Researcher: How does a small helical binder cover exposed aromatic and aliphatic side chains when charged groups lie all around them? That is the problem posed by this site on a peptidyl-prolyl cis-trans isomerase.

The target sequence is: MAVLAANPNNPVVFFDVTIGGQEVGRMKIELFADVVPKTAENFRQFCTGEFRKDGVPIGYKGSTFHRWVIKDFMIQGGDFVNGDGTGVASIYRGPFADENFKLKHSAPGLLSMANSGPSTNGCQFFITCSKCDWLDGKHVVFGKIVDGLLVMRKIENVPTGPNNKPKLPVVISQCGEM

The starting minibinder is: FSEEDEEQLAKLVVELWNAGNSEEMAAALKKIKKFFEERVDSSPDKEKVEERIAHVERLIKYLESQ

Predicted starting complex, target first:
């Protein structure tokens, strides 16, 4: 049974995830292209690997949930540039504007752009593990998990070191568009 | 919140993401908690601000237990 987007025109992408080399399942993610088309397209292209920088495909395949895994808050990933939370890339050549803040951090399982201040969106994102509406207006929400929330919960519960970095590698082993 | 308040909160959120460890993250969250505590009584939606305070407090306690 396929999980469909609430809006059938919105893309659905997937992450296949391993933890410590063990496959833990697939997350299917609706991207809200109907509300934030520029932000959604950036994420979609990094999922499919169709964007090239200097002739080389770049994107989320093989990248990790690299920095912040914090129970009851969020999990952060998408730094395929540096792997440590400092990387910035986009299909728009560097940081891009906060498209809008129409969507709120109202529930677990929402995807939102990580940033380092206003209009500094790139490739990094986080997935909410709980309602985080105190982040509303500060981060652009652009997607939601439509299937495989259990995979997110498994990542959320990975043992972490003193800086909330996972002790086991949490890898996006495959990704793409459904 | 006013535009000035939202800018202040935005700076505190940036401070949170710049934290290098759990201790620094908890300290940044304490500033965010204080921001909301100072404004809860004047808020048109006091219950929403109280929920935010409660969540931030749970995160502080979690990080301090690490």
């Amino acid at each position: 049974m396929a999980v469909l987007a609430a809006n059938p025109n919105n893309p659905v992408v997937f992450f296949d995830v391993t933890i410590g080399g063990q496959e833990v399942g697939r997350m299917k993610i609706e991207l809200f292209a109907d509300v934030v088309p520029k932000t959604a397209e950036n994420f979609r292209q990094f999922c499919t690997g169709e964007f090239r920088k200097d002739g080389v495909p770049i994107g989320y395949k093989g990248s990790t949930f690299h920095r912040w895994v914090i129970k009851d808050f969020m999990i952060q990933g998408g730094d395929f540039v540096n792997g440590d939370g400092t990387g910035v890339a986009s299909i728009y050549r560097g940081p891009f504007a906060d498209e809008n803040f129409k969507l709120k951090h109202s529930a677990p399982g929402l995807l939102s752009m990580a940033n380092s201040g206003p209009s500094t969106n790139g490739c990094q994102f986080f997935i909410t593990c709980s309602k985080c509406d105190w982040l509303d207006g500060k981060h652009v929400v652009f997607g939601k998990i439509v299937d495989g929330l259990l995979v997110m919960r498994k990542i959320e519960n990975v043992p972490t070191g003193p800086n909330n970095k996972p002790k086991l590698p949490v890898v996006i082993s495959q990704c793409g568009e459904m | 919140f006013s535009e000035e308040d939202e800018e202040q909160l935005a700076k505190l959120v940036v401070e949170l993401w710049n934290a290098g460890n759990s201790e620094e993250m908890a300290a940044a969250l304490k500033k965010i908690k204080k921001f909301f505590e100072e404004r809860v009584d004047s808020s048109p939606d006091k219950e929403k601000v109280e929920e935010r305070i409660a969540h931030v407090e749970r995160l502080i306690k979690y990080l301090e237990s690490q």

Modeller: It uses three helices. All the structures and outcomes we discuss are computed, and none is measured.

Researcher: What about swapping the binder's Leu9 to Met, Arg52 to Gln and Arg58 to Ile?

Modeller: Leu9 rests against target Lys138. Arg52 pairs with target Asp133 and lies against Trp134, while Arg58 pairs with target Asp72. The mutant is a far poorer predicted binder, with no reliable placement. Removing both salt bridges together may be responsible.

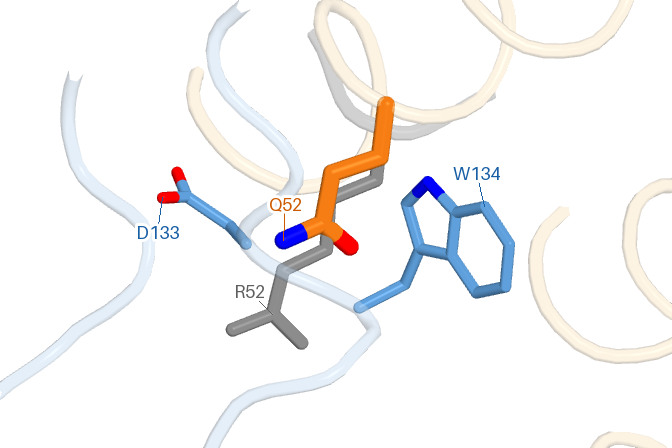
Arg52 to Gln beside target Asp133 and Trp134, with the old side chain gray, the new one orange and target residues blue. Dashes in these pictures mark polar contacts in a single prediction; the text follows the consensus of the predictions, so the two can differ.

Researcher: And Lys48 to Asn with Leu59 to Asp?

Modeller: Both are in helix 3, where Lys48 grazes target Asp133 and Leu59 contacts target Phe73. This underperforms badly in silico, and its position is uncertain. A carboxylate would probably be costly to bury against Phe73.

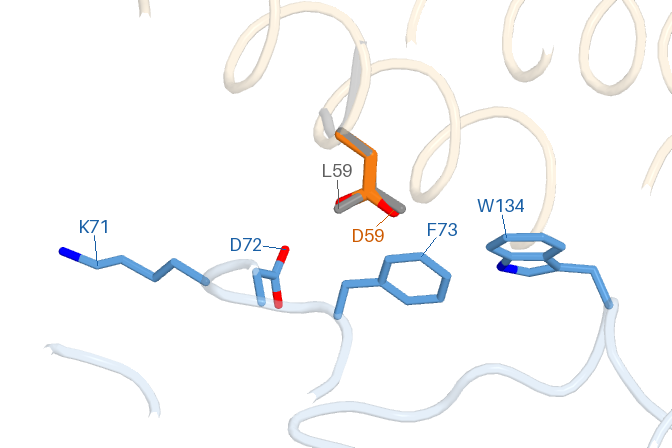
Leu59 to Asp, overlaid on the earlier pose, near target Asp72, Phe73 and Trp134.

Researcher: Take Arg52 to Met, His55 to Phe and Val56 to Leu.

Modeller: All three touch target Trp134, and His55 also hydrogen-bonds to Ser130 and the backbones of Asp72 and Lys131. The swaps are predicted to be tolerated, with little net change. Each new side chain meets Trp134, so nonpolar contact may offset the lost hydrogen bonds and the salt bridges from binder positions 52 and 58.

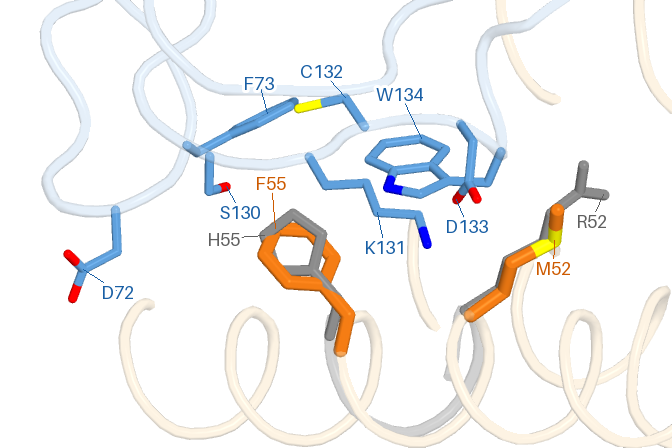
His55 to Phe and Arg52 to Met, with target Asp72, Phe73 and Ser130 through Trp134.

Researcher: What of Asn18 to Trp, Asn21 to Gln and Arg52 to Lys?

Modeller: Asn18 has no consistent partner, Asn21 brushes target Asn163, and Arg52 holds Asp133. The combination is predicted to be severely damaging, leaving no trustworthy pose. Tryptophan might crowd the interface, but the cause is unresolved.

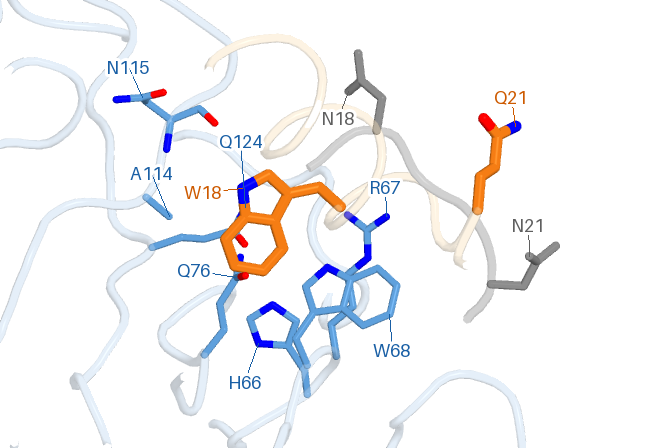
Asn18 to Trp and Asn21 to Gln, overlaid on the earlier pose, near target Arg67, Trp68 and Asn115.

Researcher: Suppose only Leu59 changes, to Ile.

Modeller: Leu59 sits against target Phe73. The mutant outperforms the start in silico and becomes the best design so far. Ile59 keeps that contact, and binder Leu63 now reaches target Ile70, though binder Ser22 loses its hydrogen bond to Pro162. The different branching may seat helix 3 more snugly.

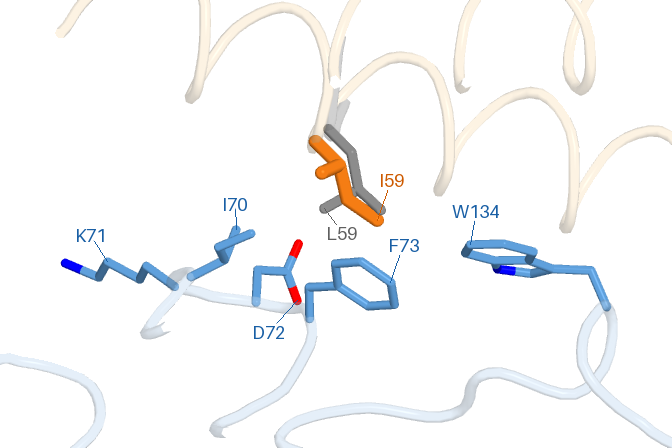
Leu59 to Ile near target Ile70, Phe73 and Trp134.

Researcher: On that background, what do Leu9 to Ala, Leu29 to His and Phe36 to Tyr do?

Modeller: Leu9 contacts target Lys138, while Leu29 and Phe36 of helix 2 enclose Trp134. They give a poorer predicted binder. Ala9 hardly reaches Lys138, and His29 shifts to Phe73. Tyr36 stays on Trp134, but binder Leu16 and His55 lose interactions with it, suggesting a loosened enclosure.

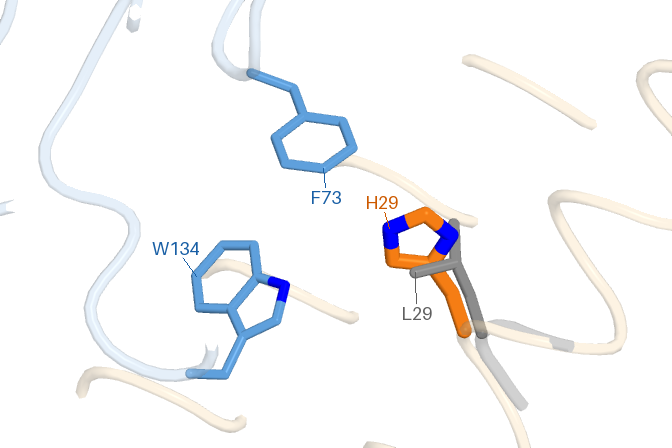
Leu29 to His beside target Phe73 and Trp134.

Researcher: How about Asp41 to Pro?

Modeller: Asp41, in helix 2, makes no lasting target contact. The swap is neutral in silico and is not kept. Proline also stays clear of the target, which probably explains it.

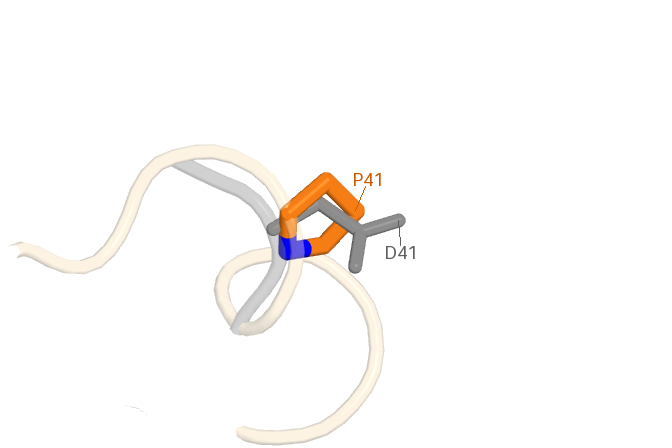
Asp41 to Pro, with no target residue near enough to draw.

Researcher: Consider Asn21 to Gln, Met25 to Val and His55 to Tyr.

Modeller: Asn21 skims target Trp68 and Asn163, Met25 covers Trp68 and Ile70, and His55 hydrogen-bonds around Trp134. The mutant underperforms the best design so far by a wide margin in silico, with no dependable binding mode. Valine may be too short, or tyrosine too long.

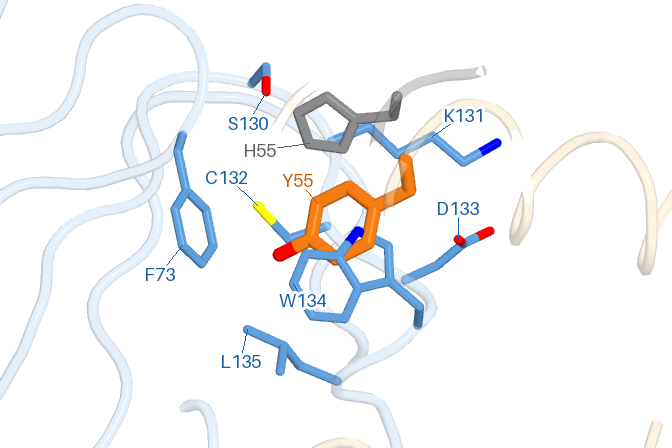
His55 to Tyr, overlaid on the earlier pose, near target Ser130, Lys131 and Trp134.

Researcher: And Glu6 to Trp, Ser22 to Asn and Arg52 to His?

Modeller: Glu6 and Arg52 form salt bridges with target Lys138 and Asp133, and Ser22 hydrogen-bonds to Asn164. Together the swaps are predicted to be damaging. Asn22 adds bonds to target Pro162, and His52 hydrogen-bonds to Asp133. That apparently cannot make up for losing both salt bridges and the packing of binder Leu29 and Leu63.

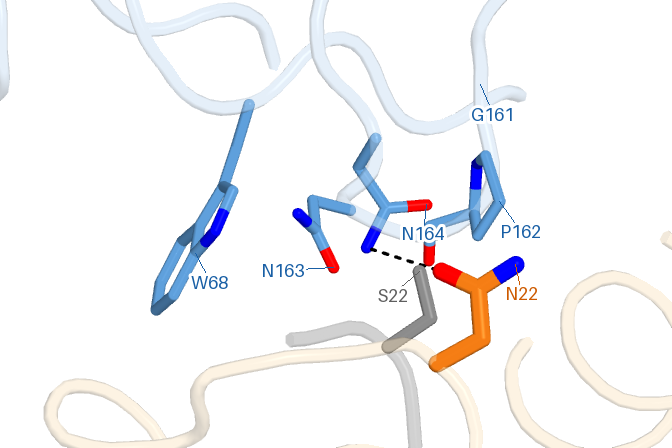
Ser22 to Asn beside target Pro162, Asn163 and Asn164.

Researcher: What happens with Arg52 to Met, Arg58 to Leu and Ile59 to Arg?

Modeller: The arginines pair with target Asp133 and Asp72, and Ile59 contacts Phe73. The result is a much poorer predicted binder that cannot be placed with confidence. Met52 was tolerated in another combination, so a charge at position 59 is again a suspect, though Leu58 could contribute.

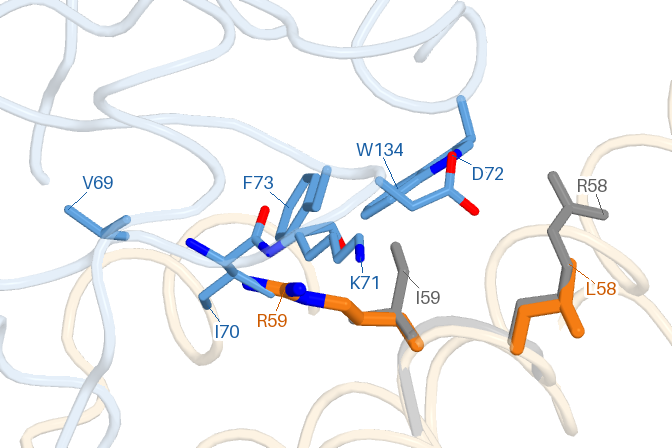
Ile59 to Arg and Arg58 to Leu, overlaid on the earlier pose, near target Asp72 and Phe73.

Researcher: Now Trp17 to Phe with Arg52 to Ile?

Modeller: Trp17, in helix 1, sits among target Phe73, Met74, Leu135 and His139, hydrogen-bonding to the histidine. Arg52 spans Asp133 and Trp134. This pair is predicted to be advantageous, and both carry forward. Phe17 gives up that hydrogen bond and Phe73 but reaches Phe126, while binder Val14, Leu16 and Asn18 gain target Gly117, Phe73 and Ser116, respectively. The smaller ring may let helix 1 settle closer. Ile52 keeps its packing without a salt bridge, and the credit cannot be divided.

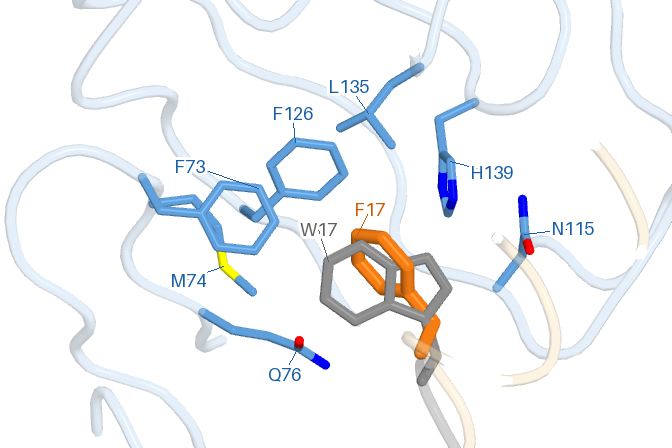
Trp17 to Phe among target Met74, Phe126, Leu135 and His139.

Researcher: What about Ala10 to Gly?

Modeller: Ala10 touches target Lys138. The swap is predicted to be tolerated without gain, so alanine stays. Glycine scarcely meets the lysine, suggesting that this contact matters little.

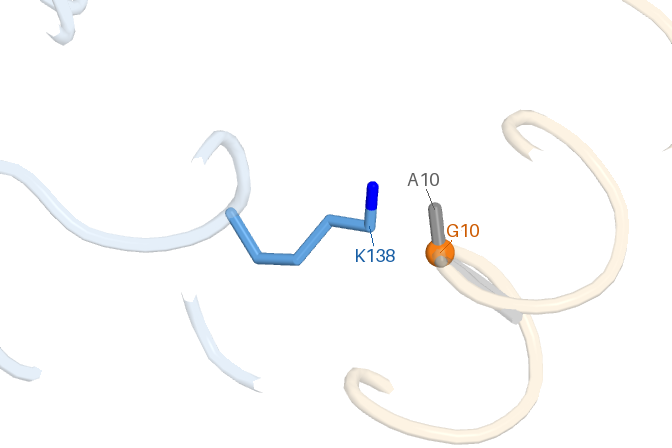
Ala10 to Gly beside target Lys138.

Researcher: And Ile52 to Trp with Gln66 to Thr?

Modeller: Ile52 lies against target Asp133 and Trp134, and the terminal Gln66 hydrogen-bonds to Thr160. In silico, the mutant underperforms. Trp52 adds a hydrogen bond to Asp133 and Thr66 switches to Asn164, but binder Ile32 leaves Trp134. The bulky indole may disturb the packing there.

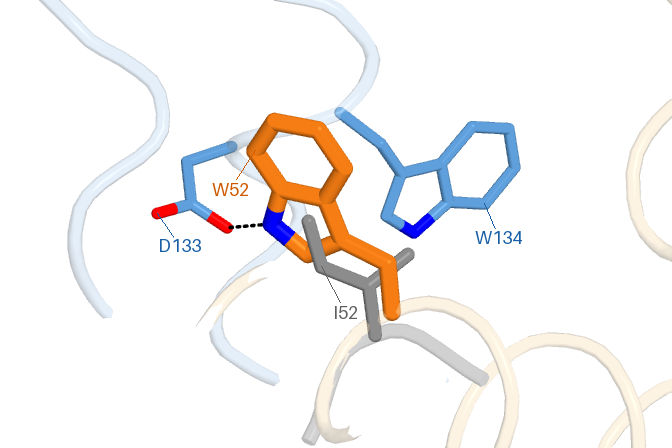
Ile52 to Trp beside target Asp133 and Trp134.

Researcher: Take Phe17 to Met and Leu63 to Phe.

Modeller: Phe17 fills the pocket of target Met74, Phe126, Leu135 and His139, and Leu63 touches Ile70. These swaps are predicted to be highly damaging. Met17 retains only Leu135. Phe63 keeps Ile70 and adds Asn164, but binder Val14, Leu29 and Tyr62 lose contacts. An underfilled pocket is the likeliest explanation.

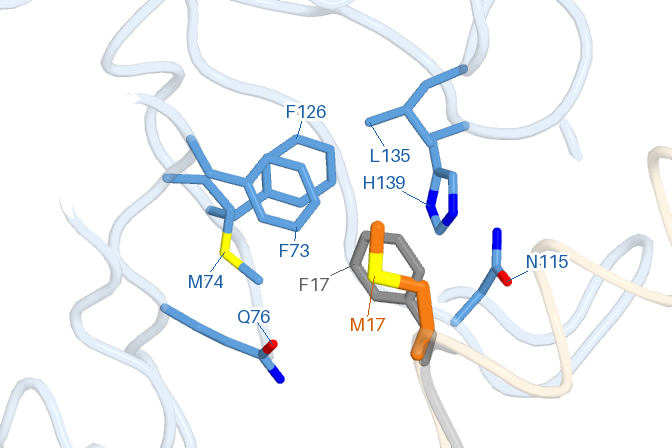
Phe17 to Met among target Met74, Phe126, Leu135 and His139.

Researcher: What of Leu9 to Asp, Lys48 to Gln and Glu50 to Arg?

Modeller: Leu9 leans on target Lys138, Lys48 only grazes Asp133, and Glu50 has no steady partner. The mutant is a better predicted binder and becomes the best design so far. Asp9 takes over the Lys138 salt bridge from binder Glu6, Gln48 hydrogen-bonds to Asp133, and binder Ile59 gains Trp134. Arg50 stays unengaged. Better polar matching at the rim plausibly helps, though no swap is isolated.

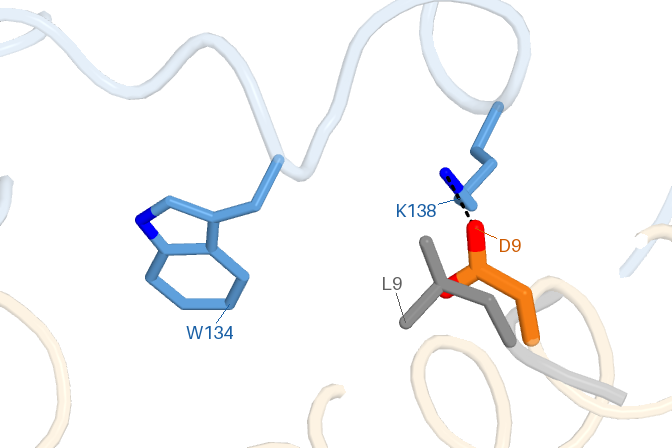
Leu9 to Asp near target Trp134 and Lys138.

Researcher: And Lys46 to Pro?

Modeller: Lys46, early in helix 3, has no regular target contact. Predicted binding is essentially unchanged, and lysine stays. Pro46 is also off the interface, and a new backbone hydrogen bond from binder Ser22 to target Asn163 brings no evident benefit.

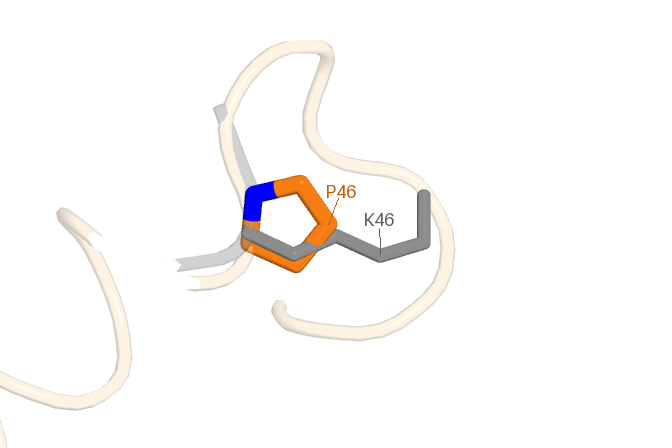
Lys46 to Pro, with no target residue close enough to show.

Researcher: Which design comes out best overall?

Modeller: The one carrying Asp9, Phe17, Gln48, Arg50, Ile52 and Ile59. It far outperforms the start in silico, with a confidently modelled interface.

Its sequence is: FSEEDEEQDAKLVVELFNAGNSEEMAAALKKIKKFFEERVDSSPDKEQVREIIAHVERIIKYLESQ

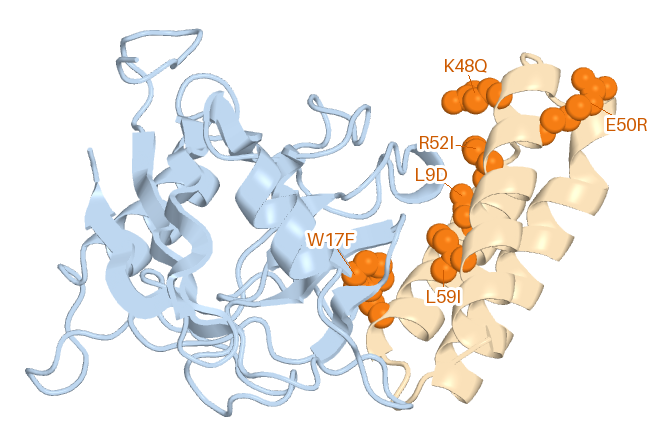
The final complex, with the target pale blue, the binder pale orange and side chains that differ from the start as orange spheres.

Researcher: So what does this target want from a binder?

Modeller: The predictions favor an aromatic ring at binder position 17, with phenylalanine reaching target Phe126, Leu135 and His139. They favor nonpolar side chains around target Trp134, supplied by binder Leu16, Leu29, Ile32, Phe36, Ile52 and Val56, with Ile59 also covering Phe73. Binder Met25, Tyr62 and Leu63 cover target Ile70.

At the rim, the favored design pairs binder Asp9 with target Lys138, Gln48 with Asp133 and Arg58 with Asp72, and keeps His55's hydrogen bonds. Position 52 need not be charged. The predictions argue against a charge at 59, methionine at 17, histidine at 29 and tryptophan at 52, although each of those warnings comes from swaps made in combination.